Side-chain changes in a minibinder against ribosomal protein bS18

The target is the bacterial small ribosomal subunit protein bS18.

Target sequence: MNKKSGRDSGLAMPKRRKSDPLVAAKIEFVDYKDVNLLRKFLSESGKILPARITGTSRTNQRMITKAIKRARAIGLLPFSGNS

Starting binder sequence: SMSKEERRRRVEALLRKVAHYLIQAAEAKSDKERRAALKKAQKFLDKLGGINVPEVKREVAKRLKNVYRVYKDDADPIFLDFVQRQIEIFEQ

The predicted pose of the binder on its target:
């Protein structure tokens, strides 16, 4: 199969849907005690929102998830509506 | 004398130390690190146990259950056993 010329009708290069909230705030390390920040990454039921919903990069999503788990362990954030 | 608010602040400071070392133990990469962190967590749990107030015991047990729930699928069995034993102590 040959390549074609032809990115002619391509869409504009995909952008991140939203700016990564941590990058926009210039946050390099997430403090798991910063409940106001962490709540932005939880649903109403307390589930961790997917990265595509929040615009969070893969690396920052891992950091946020770890911080939320630590906050749950210390009792600062709820668990999801299931156990 | 220690007021309820002063006791509450002391309990919270101790719980922060316990959480710090339990998180460290749960996420430790070696047995040596894990045991050292648990030994430190034990010191602060002993201080909480010495307060011997039912409200404090319930709060400690609740926090320990949160820790167990967060780490039950990932942490080493030695860590999970430690946390379960502490829950039992504070729930007696």
């Amino acid at each position: 199969m040959n390549k074609k010329s032809g990115r002619d009708s391509g869409l504009a290069m995909p952008k991140r849907r939203k700016s990564d909230p941590l990058v926009a705030a210039k946050i390099e390390f997430v403090d798991y005690k910063d409940v106001n920040l962490l709540r932005k990454f939880l649903s109403e039921s307390g589930k961790i929102l997917p990265a595509r919903i929040t615009g969070t990069s893969r690396t920052n999503q891992r950091m946020i998830t770890k911080a939320i788990k630590r906050a749950r362990a210390i009792g600062l954030l709820p668990f999801s509506g299931n156990s | 004398s220690m007021s309820k608010e002063e006791r509450r602040r002391r309990v919270e400071a101790l719980l922060r130390k316990v959480a710090h070392y339990l998180i460290q133990a749960a996420e430790a990469k070696s047995d040596k690190e894990r045991r050292a962190a648990l030994k430190k967590a034990q010191k602060f749990l002993d201080k909480l146990g010495g307060i011997n107030v039912p409200e404090v015991k319930r709060e400690v047990a609740k926090r320990l259950k949160n820790v167990y729930r967060v780490y039950k699928d990932d942490a080493d069995p030695i860590f999970l056993d430690f946390v379960q034993r502490q829950i039992e102590i504070f729930e007696q």

All structures and binding effects described here are computational predictions, and none has been measured experimentally.

1. The first candidate, E27L+R63F+D74S, ranks worse than the starting design, which remains the parent sequence. The changes remove charged side chains from the binder's first helix, third helix and a loop, respectively. Neither sequence is placed on the target with any confidence, so there are no contacts from which to explain the difference.

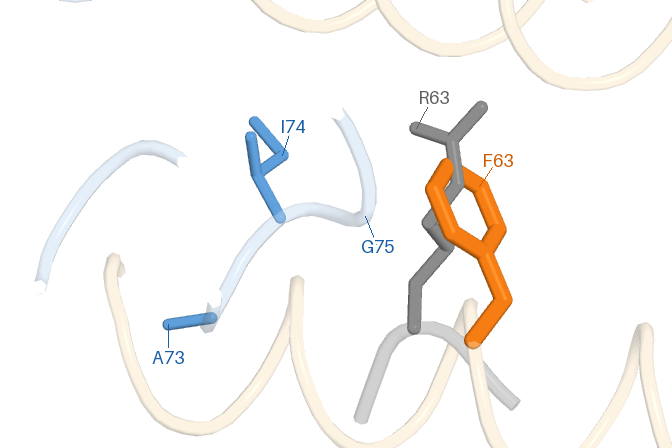
R63F is shown near target A73, I74 and G75, with the old side chain in gray, the new one in orange and the target's residues in blue. Here and below, any dashes link polar atoms that lie close in one sampled model; the description keeps to bonds found in a majority of the models.

2. I23F, in the binder's first helix, ranks better and becomes the parent sequence. Where the isoleucine version has no reliable placement, the phenylalanine now rests against target Y32, R70 and A73. A broad aromatic ring plausibly suits this site because it can cover a tyrosine ring, the hydrocarbon stretch of an arginine and an alanine methyl group at once.

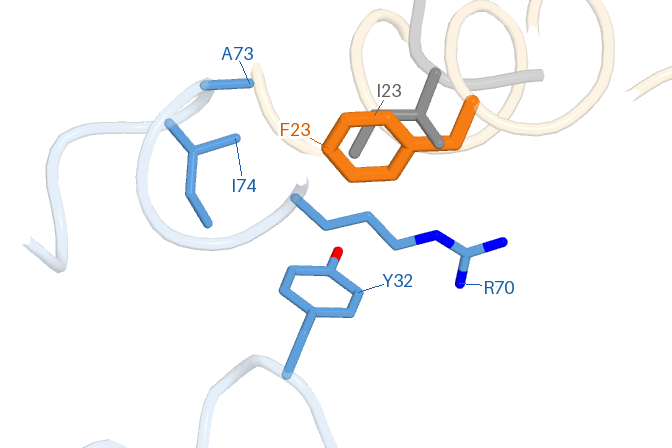
I23F is shown with target Y32, R70, A73 and I74.

3. The predicted effect of N66E, in the third helix, is strongly negative, and the change is discarded. The parent's asparagine lies against target A73 and F79, whereas with glutamate the model no longer settles on a binding mode. Although the target is rich in basic residues, this spot is largely nonpolar, and a carboxylate would probably give up water here without finding a compensating partner.

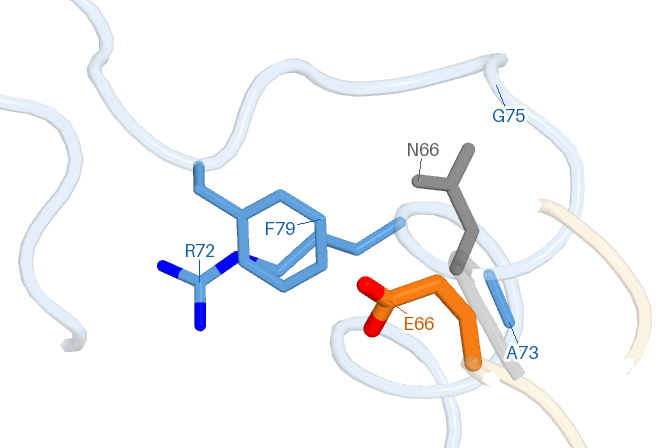
N66E is shown with target R72, A73, G75 and F79.

4. F23L+R69K+Y71R ranks worse, leaving the parent sequence in place. In the parent, binder F23 covers target Y32, R70 and A73, while in the third helix R69 leans on target F79 and Y71 grazes target R70. The candidate cannot be docked reliably. Losing the ring at position 23 is a reasonable suspect, given the second candidate, but the three changes are not separated.

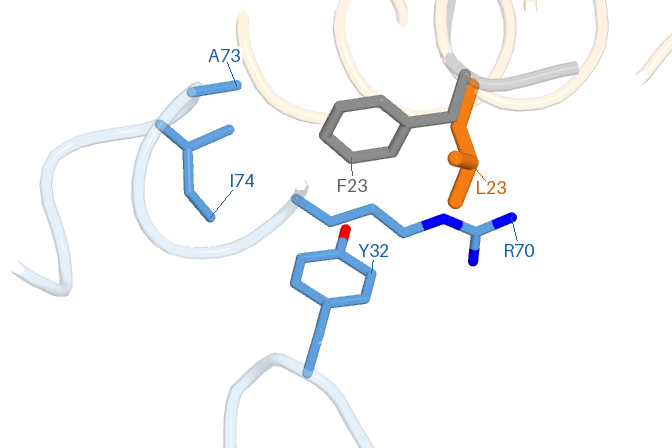
F23L is shown with target Y32, R70, A73 and I74, with the variant overlaid on the parent's pose.

5. With E12M+E27D+V67F the predicted effect is strongly positive, and all three changes are carried forward. In the first helix, E27 lies against target K66 and forms a salt bridge with target R70; the shorter aspartate pairs with both. In the third helix, V67 only brushes target A73, whereas phenylalanine packs against A73 and I74. Position 12, also in the first helix, makes no lasting contact in either form. Better charge pairing and fuller nonpolar coverage are both plausible sources of the gain, though neither is tested alone.

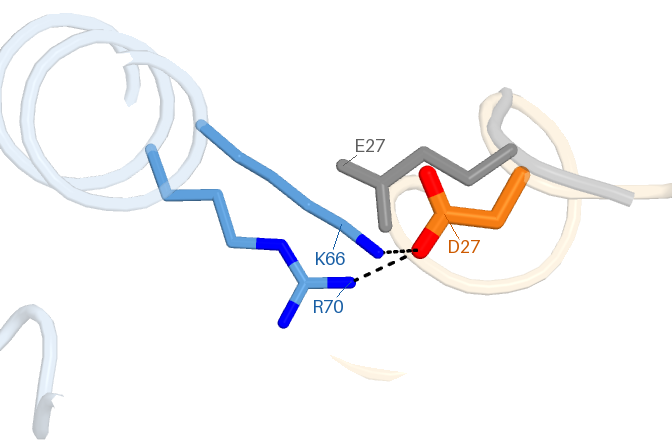
E27D is shown with target K66 and R70.

6. F23I, which restores the original residue in the first helix, ranks far worse and is not retained. The parent's phenylalanine by now reaches target I74 as well as Y32, R70 and A73, and with isoleucine the placement of the binder becomes uncertain. Because both residues are hydrophobic, the inference is that size and flat shape matter here. The changes gained in the previous candidate do not make up for the missing ring.

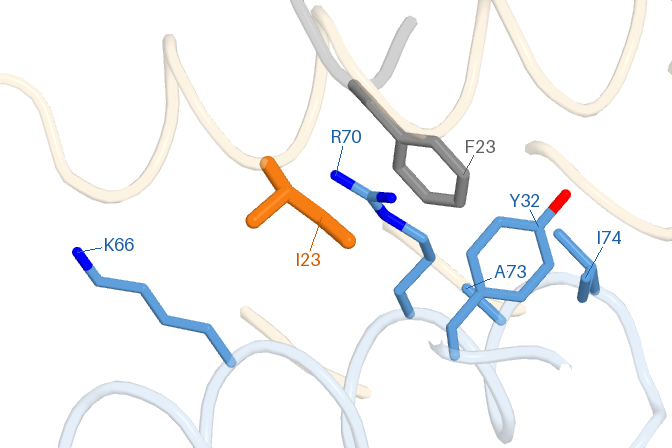
F23I is shown with target Y32, K66, R70, A73 and I74.

7. For V70T, in the third helix, the predicted effect is negative, so valine stays. Valine sits among target K69, R72, A73 and F79. Threonine keeps K69 and A73 but loses R72 and F79, and elsewhere binder F23 slips away from target A73. The two side chains have nearly the same shape, which suggests that a hydroxyl is a poor substitute for a methyl group in a site lined by an aromatic ring and the nonpolar parts of other residues.

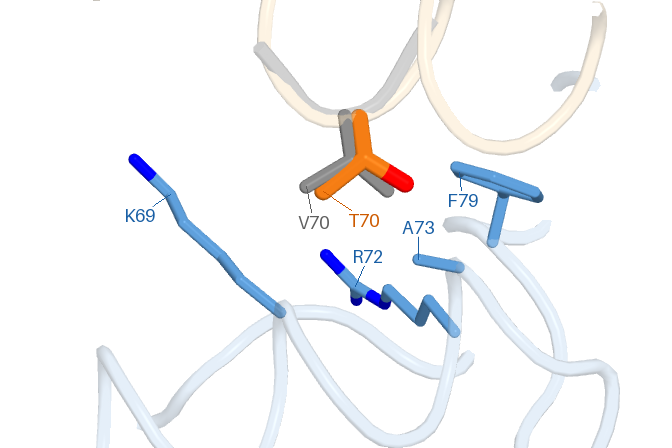
V70T is shown with target K69, R72, A73 and F79.

8. The candidate F23Q+R69N+V70E ranks far worse than the parent sequence and is dropped. No dependable complex emerges to replace the parent's packing, in which F23 covers the patch around target Y32, R69 meets target F79, and V70 fills the site beside that same ring. Polar or charged groups replace nonpolar contact surface on both the first and third helices, a likely cause of the loss, although the share of each change is unknown.

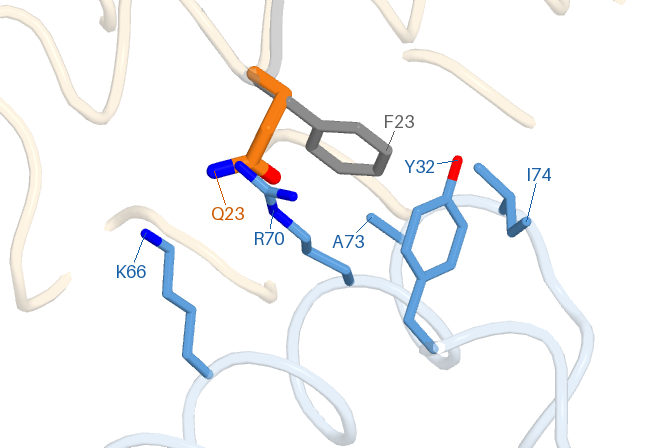
F23Q is shown with target Y32, K66, R70, A73 and I74, with the variant superimposed on the parent's pose.

9. R63K+F67L+D74E has a strongly negative predicted effect, and the parent sequence is kept. In the parent's third helix, R63 lies against target I74 and F67 against target A73 and I74, while D74 in the binder's loop forms a salt bridge with target K69. The candidate has no well-defined position on the target. Each change preserves charge or hydrophobicity, so side-chain length and shape appear to matter at one or more of these positions.

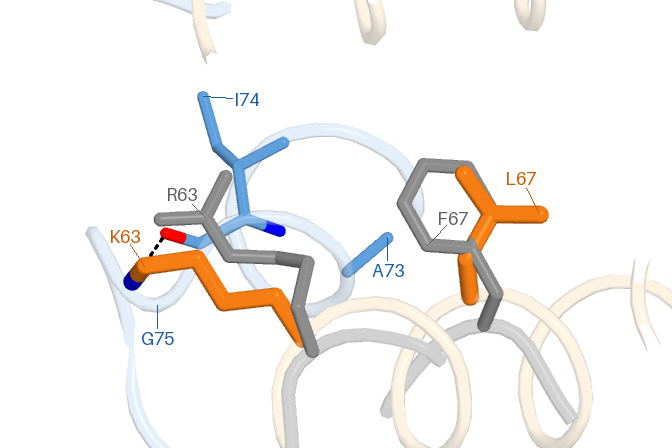
R63K and F67L are shown with target A73, I74 and G75.

10. R16E+E59L+N66R ranks better and is adopted as the parent sequence. In the first helix, R16 has no persistent partner, but glutamate forms a salt bridge with target K33. In the third helix, arginine at position 66 keeps the asparagine's packing against target A73 and F79, adds G75, and hydrogen bonds to the backbone of target R72 and L77. Its long side chain ends in hydrogen-bond donors suited to backbone carbonyls, which may also explain why glutamate fares poorly here. Position 59, in the same helix, has no stable contact before or after. The gain cannot be assigned to any one change.

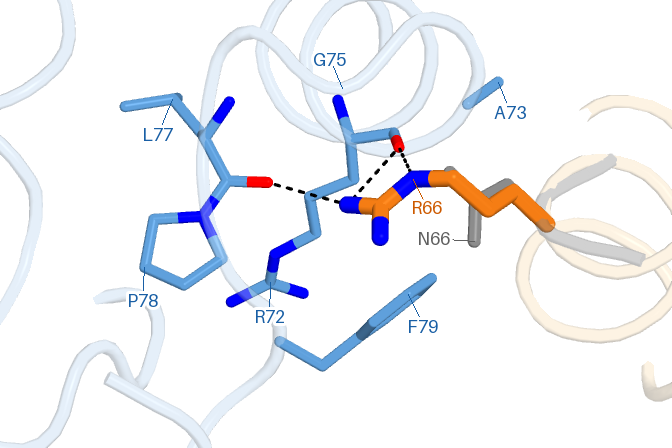
N66R is shown with target R72, A73, G75, L77, P78 and F79.

11. The predicted effect of F23L+R63E+D74S is strongly negative, and none of the three is kept. In the current parent, F23 contacts target Y32, R70 and I74, R63 rests on target I74, and the loop residue D74 pairs with target K69. The candidate yields no trustworthy arrangement of the two chains. It removes a ring, reverses a charge beside a nonpolar residue and takes away a salt-bridging carboxylate, any of which could contribute.

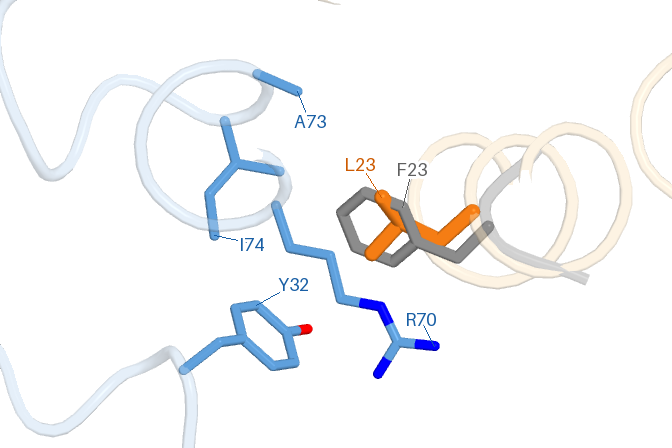
F23L is shown with target Y32, R70, A73 and I74.

12. F23I, made this time in the updated parent sequence, ranks far worse, and phenylalanine is retained. The binder can still be placed, which shows what the change costs locally: isoleucine touches target R70 but loses Y32 and I74. The compact, branched side chain apparently cannot span the patch that the ring covers, even with E16 and R66 present elsewhere on the binder.

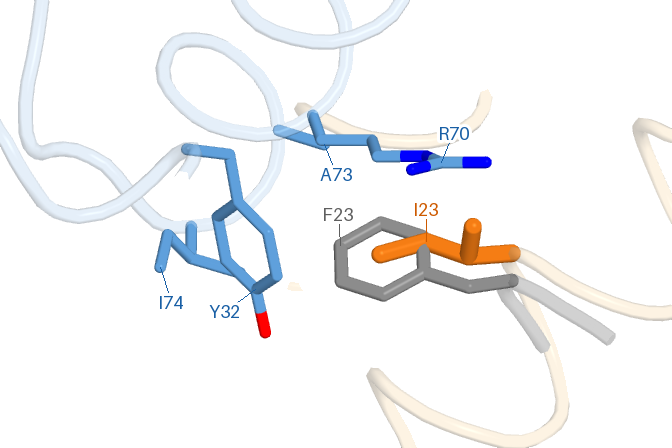
F23I is shown with target Y32, R70, A73 and I74.

13. R69E, a charge reversal in the third helix, ranks worse and is set aside. Arginine and glutamate both pack against target F79, so the contacts do not account for the result. One possibility is that an aromatic ring is better matched by arginine's flat, positive end group than by a carboxylate.

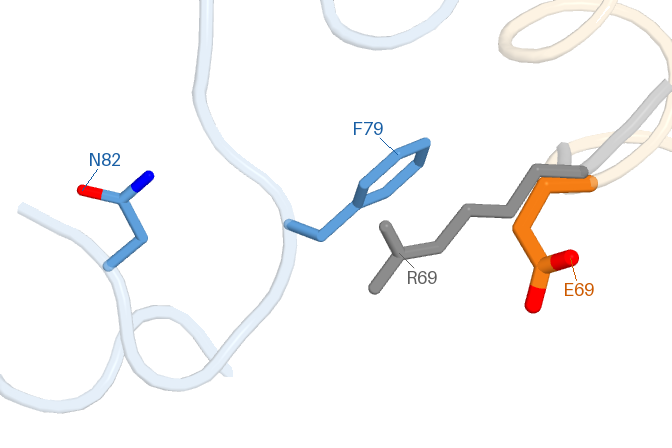
R69E is shown with target F79 and N82.

14. E16D+D27Y+V70D gives a strongly negative predicted effect, so the parent sequence stands. The parent's first helix pairs E16 with target K33 and D27 with target K66 and R70, and its V70 nestles among target K69, R72, A73 and F79. The candidate's binding mode is unresolved. Shortening one acid, removing another and putting a charge into the valine's site could each be harmful. The last would agree with the poor showing of threonine, but it is not isolated here.

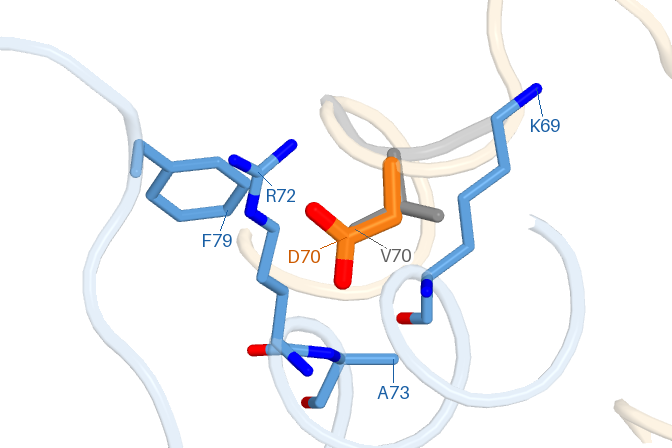
V70D is shown with target K69, R72, A73 and F79, with the variant laid over the parent's pose.

15. V70I ranks worse, and the parent sequence keeps its valine in the third helix. Isoleucine meets the same target residues, K69, R72, A73 and F79, so no lost contact explains the decline. Considered alongside threonine, the result suggests a snug site that prefers a nonpolar side chain but has little room for an extra carbon.

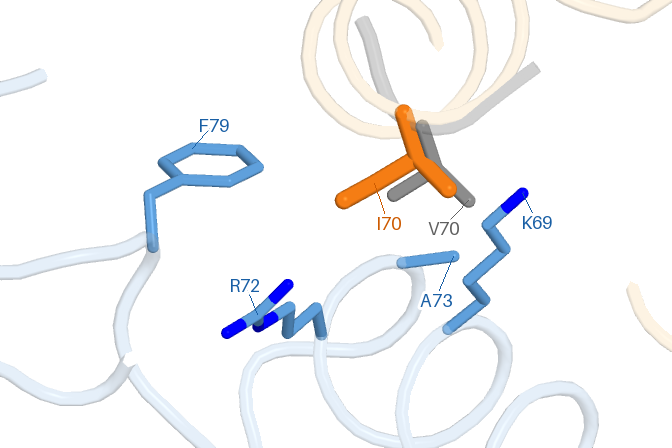
V70I is shown with target K69, R72, A73 and F79.

16. Q24E+R69E+Y71F ranks far worse and is not carried forward. Position 24, in the first helix, has no consistent target contact as either residue. In the third helix, position 69 stays against target F79, and position 71 trades a glancing contact with target R70 for one with A73. R69E alone is less damaging in the same parent, so the other changes probably add to the loss, but these small differences in contact do not show how.

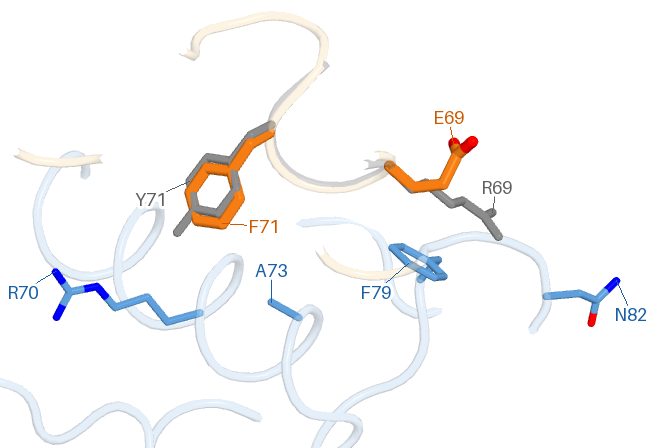
R69E and Y71F are shown with target R70, A73, F79 and N82.

The best design overall is the tenth candidate, which differs from the start by E12M+R16E+I23F+E27D+E59L+N66R+V67F. It ranks far better than the starting design, and its interface is predicted with confidence.

Final binder sequence: SMSKEERRRRVMALLEKVAHYLFQAADAKSDKERRAALKKAQKFLDKLGGINVPEVKRLVAKRLKRFYRVYKDDADPIFLDFVQRQIEIFEQ

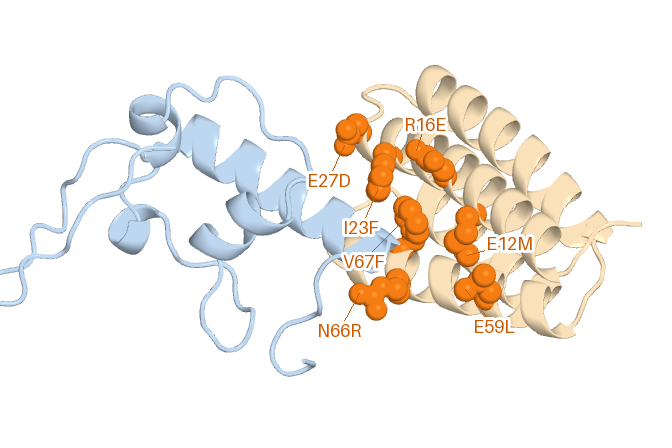
The whole final complex is shown with the target in pale blue, the binder in pale orange and the side chains that differ from the start as orange spheres.

The predictions favor a binder that covers the nonpolar surface around target Y32, A73, I74 and F79 and places acids beside the neighboring basic residues. The firmest preferences, drawn from single changes, are for phenylalanine at binder position 23, spanning target Y32, R70 and I74, and a small nonpolar valine at position 70. Arginine is also preferred to glutamate at position 69, against target F79.

Other features are supported only in combination. Binder F67 and R63 extend the packing over target I74, and R66 offers a long hydrogen-bond donor to the target backbone at R72 and L77. Among the acids, binder E16 pairs with target K33, D27 with target K66 and R70, and D74 with target K69. Binder M12 and L59 have no evident role at the interface.

The predictions argue against a smaller, nonaromatic residue at position 23, a polar or larger one at position 70, and glutamate at position 66 or 69. Basic as this target is, negative charge appears useful where it meets a particular lysine or arginine, and is best kept away from the surface around target F79.